Researcher: An arginine sits in a loop at this site on bacterial inosine-5'-monophosphate dehydrogenase, and the binder facing it is a nanobody.

The target sequence is: MTTVRQLLEEKKHVGYISVPSTATVLQALKIMDERRIGSVMVTDGAKIVGIYTERDYLRKGELEGRVAKDTLIKDVMTTRMVTVHKDTSVDECVALMKQYLIRHLPVAEEGQIVGMVSMRDVMVAAIENRESEIRGLENYILGSEFRS

The starting nanobody is: EVQLVESGGGVVQPGGSLRLSCAASGFNFRLSIMSWVRQAPGKGPEWVSSIMPGSDFTLYADSVKGRFTISRDNSKNTLYLQMNSLRPEDTALYYCARDRIFDYARGRSSYYDHSSQGTLVTVSS

Co-folded model of the target and the binder:
């Protein structure tokens, strides 16, 4: 029932924050820190060409001995992605992330990328849905037990 | 078992149109990236178009943009390619494929885990 549209509406930023593929890792990390976000989209002109995440920084940068100020985003970004729509359900996002072994889903509307959802976003929403269902069942049980 | 069966090929004059279909079975079609690929005589495979699981997000090779339209009907597990304004250089064996994943940096797909056998499209006067 919960959809990507609802996830995007709950985020601080409605769209996405991006850096050019020729930016350095240090430039991207500064933006991620300033905006308090864990990922940025990567562009080449008007085209989306990838995503750069804190996980990429750990795995492709520091653990491989790269220096952030000297490393270009295009050399370490994640390029293989699956795009979903605002009407895609949270459960479908989970299935896609599992099926394709990915942690981020660009969101498209009318042929353009309009946002991004992460595995954290999706998992938090999935947990909240189960908690809401439990509260609803508890209220129904308590209400029916006290009818007189 | 995964099966992809295409149809709709044939001979057409330059400027004409054809619509290819690809019937899929044995996997979750709705949640799959689907692609069309073509192979002209004497050439290697060329990615033509891909459609994402959401059905509204489509990607095209530069050589076919504005002339070809990929679409899908998830209720029928069927992938389509509408080819308009056909040119002699569009002559090729066309096949559909289940894409493993799309590479946004390359702007194309090149990793398929299943493909159909193909249908011949010939554009000649």
């Amino acid at each position: 029932m919960t959809t990507v549209r609802q996830l995007l509406e709950e985020k601080k930023h409605v769209g996405y924050i991006s850096v050019p593929s020729t930016a350095t890792v240090l430039q991207a990390l500064k933006i991620m820190d300033e905006r308090r976000i864990g990922s940025v989209m990567v562009t080449d002109g008007a085209k989306i060409v990838g995503i750069y995440t804190e996980r990429d920084y750990l795995r492709k940068g520091e653990l491989e001995g790269r220096v952030a100020k000297d490393t270009l985003i295009k050399d370490v970004m994640t390029t293989r992605m699956v795009t979903v729509h605002k009407d895609t359900s949270v459960d479908e996002c989970v299935a896609l992330m599992k099926q394709y072994l990915i942690r981020h889903l660009p969101v498209a509307e009318e042929g353009q990328i309009v946002g991004m959802v992460s595995m954290r976003d999706v998992m938090v929403a999935a947990i909240e849905n189960r908690e809401s269902e439990i509260r609803g069942l508890e209220n129904y049980i308590l209400g029916s037990e006290f009818r007189s | 078992e995964v099966q992809l069966v295409e149809s709709g090929g044939g001979v057409v004059q330059p400027g004409g149109s054809l619509r290819l279909s690809c019937a899929a079975s044995g996997f979750n079609f709705r949640l799959s990236i689907m692609s069309w690929v073509r192979q002209a005589p004497g050439k290697g495979p060329e990615w033509v178009s891909s459609i994402m699981p959401g059905s509204d997000f489509t990607l095209y090779a530069d050589s076919v943009k504005g002339r070809f339209t990929i679409s899908r009907d998830n209720s029928k597990n069927t992938l389509y390619l509408q080819m308009n304004s056909l040119r002699p250089e569009d002559t090729a064996l066309y096949y559909c494929a289940r894409d493993r994943i799309f590479d946004y940096a390359r702007g194309r797909s090149s990793y398929y885990d299943h493909s159909s056998q193909g249908t011949l499209v010939t554009v000649s006067s």

Modeller: All structures and binding effects here are predictions from modelled interfaces, not measurements. Numbering is sequential along each chain, with no antibody scheme. That arginine is target R80, and it meets the binder's CDR3 loop. CDR1 lies against the target's helical residues E92, L96, Q99 and Y100, while CDR2 reaches V82 and T83.

Researcher: Is the binder change F57V tolerated without loss of affinity?

Modeller: No, predicted affinity falls. In CDR2, F57 rests against target T83, A108, G111 and I113, whereas the valine variant cannot be placed reliably. Valine is probably too short to cover that patch, and F57 stays.

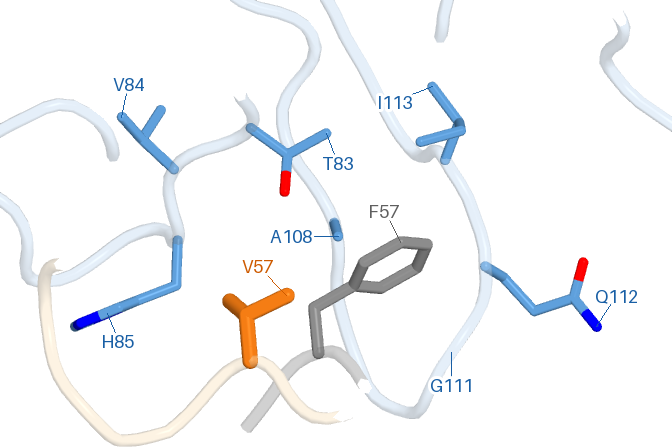
F57V near target T83, A108, G111 and I113, with the old side chain gray, the new one orange and target residues blue. These views use one predicted model apiece and draw its polar contacts as dashes; the text counts only contacts that most of the models share.

Researcher: Does I101G hurt or help binding?

Modeller: It is predicted to help greatly. In CDR3, I101 leans on target R80 and V82. Glycine only grazes R80 and M81, but binder I33 gains contact with V82. Removing the branched side chain may let neighbouring loops settle better. This variant becomes the parent sequence, on which further changes are made.

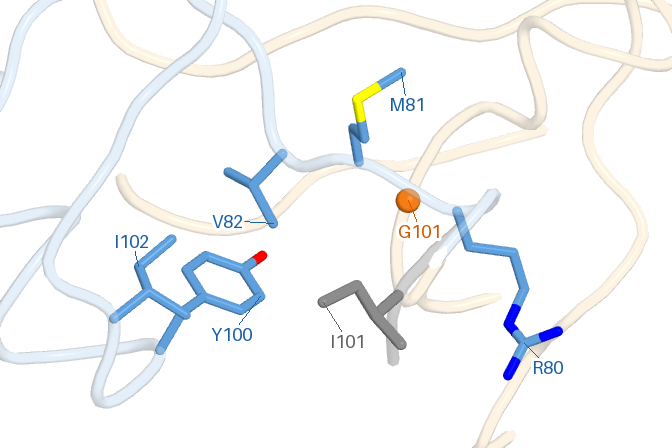
I101G beside target R80, M81 and V82.

Researcher: Does the D103L variant hold on to the target more tightly?

Modeller: Seemingly not; its modelled grip loosens. D103 in CDR3 hydrogen-bonds to target T79, which a leucine side chain cannot do. Leucine lies against target R80 and V82 instead, and the binder shifts. Binder D99 gains a salt bridge to R80, but F102 loses its backbone bond to target M81, and Y104 loses its contacts with M81 and T83. The aspartate may keep the loop aligned, and it stays.

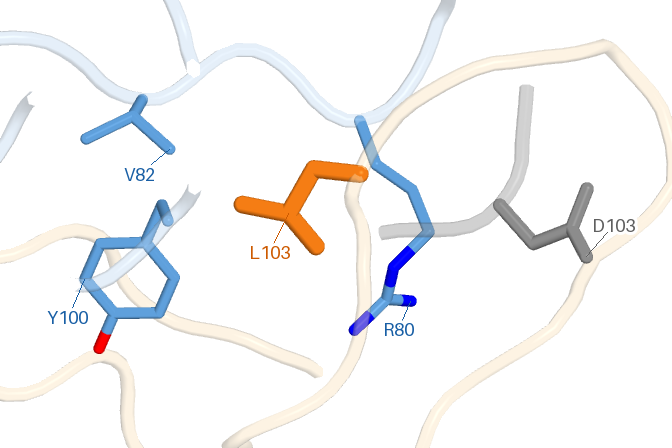
D103L near target R80, V82 and Y100, with the old binder laid onto the new pose.

Researcher: Is Y104F a gain-of-affinity substitution?

Modeller: Yes, predicted affinity improves greatly. This CDR3 tyrosine contacts target M81, T83 and I113 and hydrogen-bonds to T83. Phenylalanine gives up that bond, nestles against V49, M81 and T83, and pairs its backbone with that of T79. Without the hydroxyl, the ring presumably sits better on this largely nonpolar patch. Y104F joins the parent sequence.

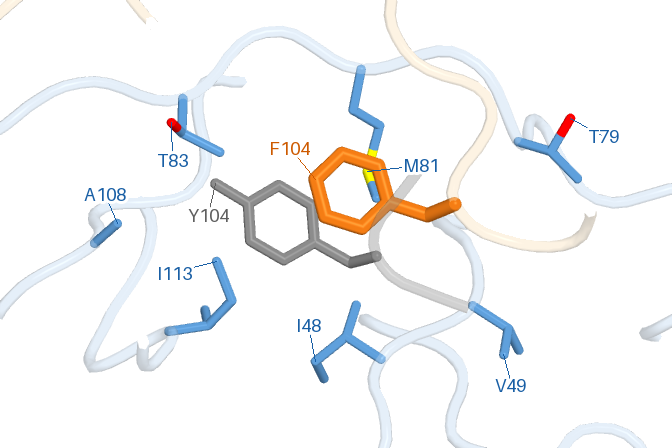
Y104F among target V49, T79, M81 and T83.

Researcher: Is S32Y tolerated without loss of affinity?

Modeller: No, the predicted loss is large. S32 in CDR1 only brushes target Q99 and Y100, and with tyrosine no dependable binding arrangement emerges. A rigid, bulky ring may not fit so close to the helix. Serine stays.

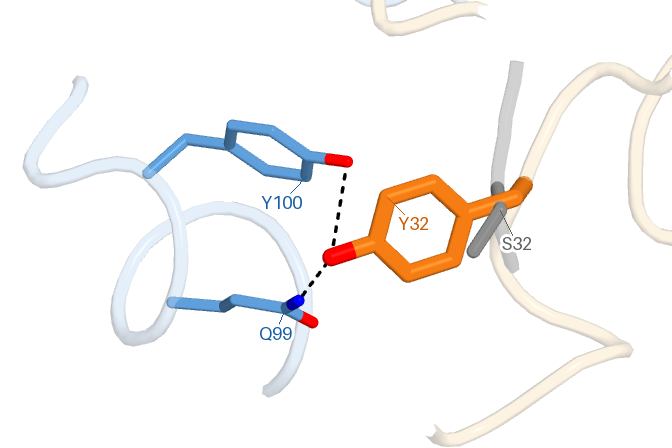
S32Y beside target Q99 and Y100.

Researcher: Tell me whether L31R hurts or helps.

Modeller: It hurts badly in the prediction and is dropped. L31, also in CDR1, lies against target E92 and L96. Arginine might seem a good partner for E92, but the variant's placement is uncertain. Nonpolar contact with the helix likely matters more here than an added charge.

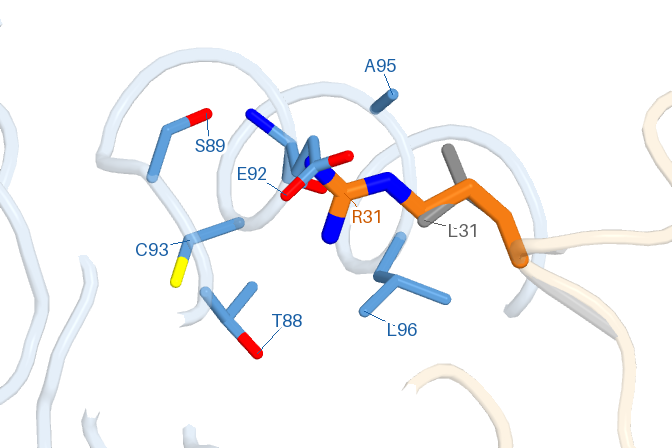
L31R near target E92, A95 and L96, with the variant laid onto the earlier design's pose.

Researcher: Does L31K+D56Q+F57T+F104Y hold on more tightly?

Modeller: Seemingly not; its computed grip is far looser. In the parent sequence, L31 and F57 supply nonpolar contacts, D56 in CDR2 hydrogen-bonds to target H85, and F104 covers target V49, M81 and T83. The variant has no trustworthy pose and is set aside. It undoes the favorable Y104F, but this round cannot divide the blame among the changes.

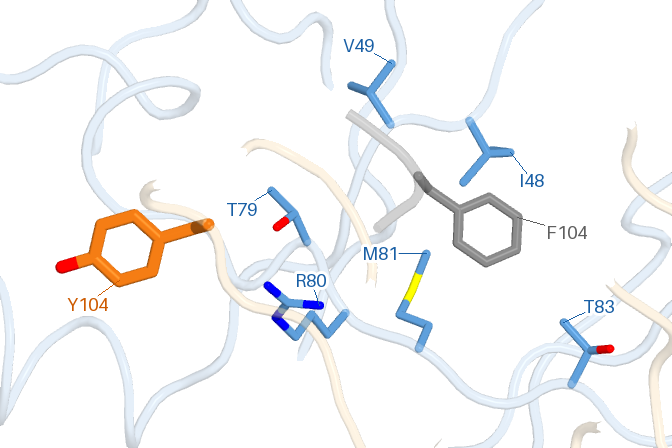
F104Y near target V49, T79, M81 and T83, with the variant laid onto the earlier design's pose.

Researcher: Does M52N+F57Y+R100F+D103R bring a gain in affinity?

Modeller: No, it sharply reduces predicted affinity. Binder M52 and F57 both contact target T83. In CDR3, R100 bonds to the backbone of target Q99 and rests on Y100, while D103 bonds to target T79. With all four replaced, the model finds no convincing fit, so no single cause can be named. The parent sequence stands.

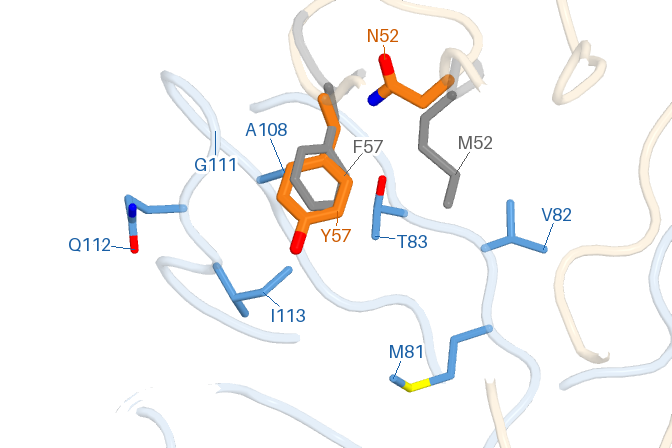
F57Y+M52N near target V82, T83, A108 and G111, with the variant laid onto the earlier design's pose.

Researcher: Is F57Q+R100P+A105G+Y112K tolerated?

Modeller: No, much of the predicted affinity is lost, and none of it is kept. Q57 only skims target M81 and T83, and P100 loses the arginine's hold on the helix. A105 in CDR3 pairs its backbone with target V49, whereas G105 merely grazes R80. Binder position 112 makes no lasting contact either way. The binder shifts, and new contacts such as its W47 against target R80 apparently cannot compensate.

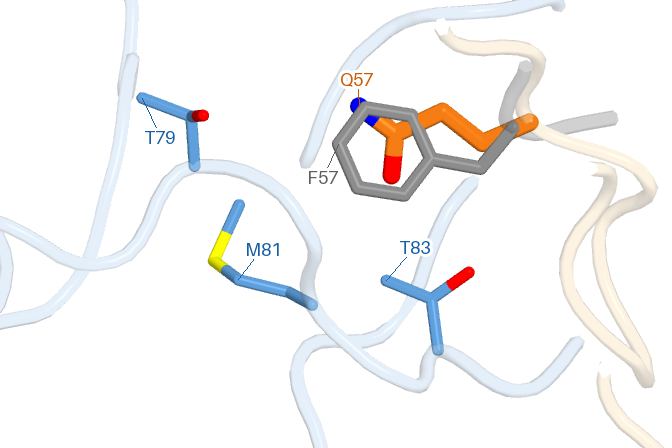
F57Q near target T79, M81 and T83, with the old binder laid onto the new pose.

Researcher: Does F102D hurt or help?

Modeller: It is predicted to hurt severely. F102 in CDR3 shares a backbone hydrogen bond with target M81. Aspartate instead forms a salt bridge with target R55 in a shifted pose. Further bridges reach target R80 and E64, but binder P53, D103 and F104 lose contacts with V82, T79 and V49, respectively. Extra charge pairs seem a poor trade for that fit, so F102 stays.

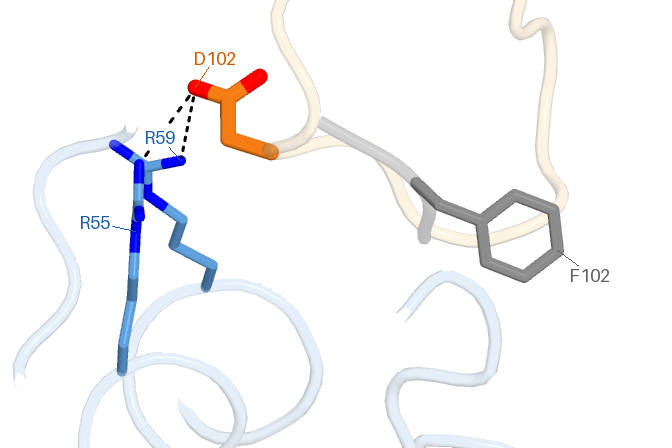
F102D near target R55 and R59, with the old binder laid onto the new pose.

Researcher: Does the F57S variant hold on more tightly?

Modeller: Seemingly not; its predicted grip loosens. Where the ring covers target T83, A108 and G111, serine scarcely reaches A108, and binder M52 comes away from T83. A small polar group probably leaves the patch uncovered. The change is dropped.

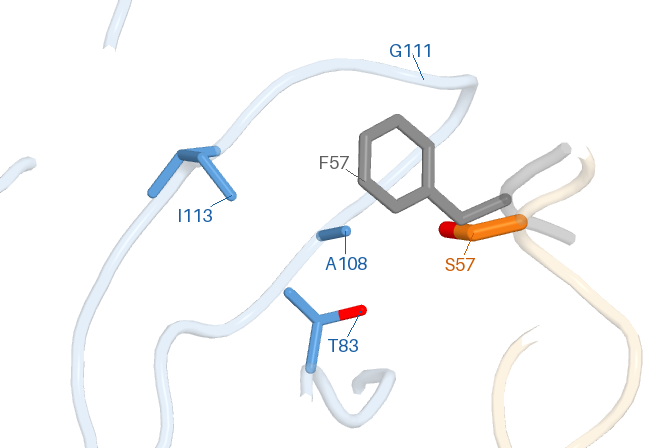
F57S beside target T83, A108, G111 and I113.

Researcher: Is F57L a gain-of-affinity substitution?

Modeller: No, predicted affinity is about the same. Leucine keeps contact with target A108 and G111, although neither it nor binder M52 now rests on T83. This suggests that a sufficiently long nonpolar side chain can stand in for the ring. The parent sequence is unchanged this round.

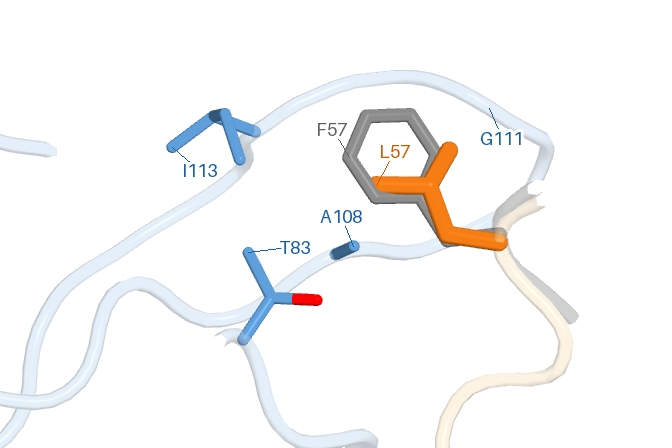
F57L beside target T83, A108, G111 and I113.

Researcher: Is G54S+S55G+F57L+Y111D tolerated without loss of affinity?

Modeller: Yes, and predicted affinity even improves. In CDR3, binder Y111 only brushes target R80, while D111 forms a salt bridge with it. In CDR2, S54 gains light contact with target V84, H85 and T88, position 55 still has no steady partner, and L57 meets target G111. Binder D56 gains a hydrogen bond to T83 and L31 reaches A95, though D99 loses a backbone bond to target Y100. The salt bridge plausibly contributes, but no variant isolates it. All four changes enter the parent sequence.

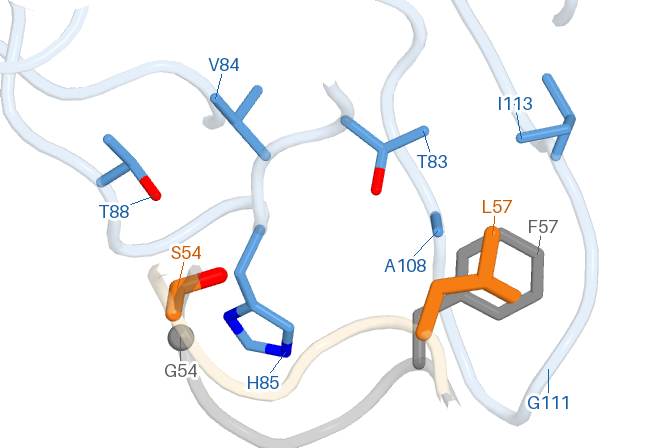
F57L+G54S near target T83, V84, H85, T88 and G111.

Researcher: Tell me whether S32K hurts or helps.

Modeller: Neither, by prediction. Lysine, like serine, makes only glancing contact with target Q99 and Y100. Its flexible chain can perhaps bend away where tyrosine's ring cannot. Serine stays.

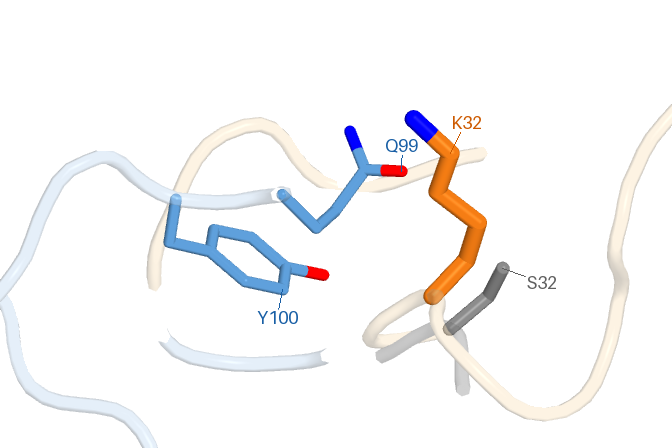
S32K beside target Q99 and Y100.

Researcher: Does S32L+D56L+D103W+F104L hold on more tightly?

Modeller: Seemingly not; its modelled grip is far weaker, and its placement is unreliable. The changes remove the aspartates that hydrogen-bond to target T83 and T79, take the ring away from target V49 and M81, and add bulk beside the helix. Any of these could contribute, and none is kept.

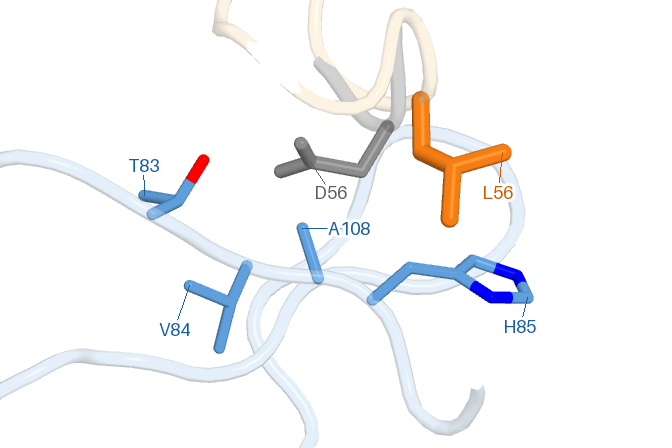
D56L near target T83, V84, H85 and A108, with the variant laid onto the earlier design's pose.

Researcher: Which design is best overall?

Modeller: The one carrying G54S+S55G+F57L+I101G+Y104F+Y111D. It is predicted to bind far better than the start, with a confidently modelled interface.

Its sequence is: EVQLVESGGGVVQPGGSLRLSCAASGFNFRLSIMSWVRQAPGKGPEWVSSIMPSGDLTLYADSVKGRFTISRDNSKNTLYLQMNSLRPEDTALYYCARDRGFDFARGRSSDYDHSSQGTLVTVSS

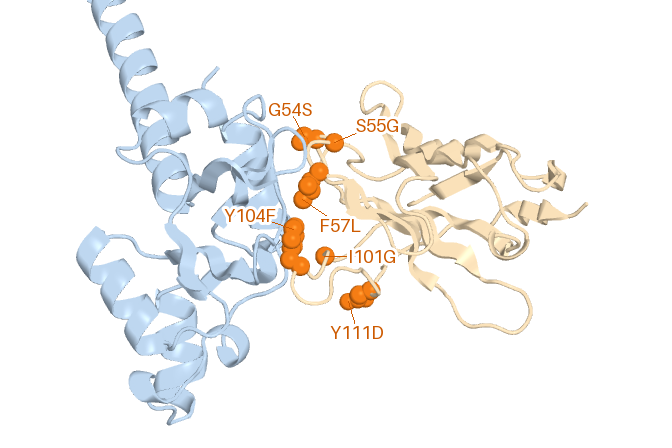
The whole final complex, with the target pale blue, the binder pale orange and side chains that differ from the start as orange spheres.

Researcher: What does this target want from a binder?

Modeller: The predictions favor a CDR3 whose backbone at 104 and 105 pairs with target T79 and V49. They prefer glycine to isoleucine at 101, phenylalanine to tyrosine at 104 against target V49 and M81, and an aspartate at 103 bonding to T79. An aspartate at binder 111 complements target R80, though its own contribution is untested.

Along the target helix, the favored design pairs binder R30 with E92 and sets nonpolar L31 and I33 against L96 and Y100. In CDR2, D56 bonds to target T83, M52 and P53 cover V82, and position 57 does best with phenylalanine or leucine.

The predictions argue against valine or serine at binder 57, arginine at 31, tyrosine at 32, aspartate at 102 and leucine at 103. New salt bridges appear not to pay when they come at the cost of CDR3's fit along the target loop.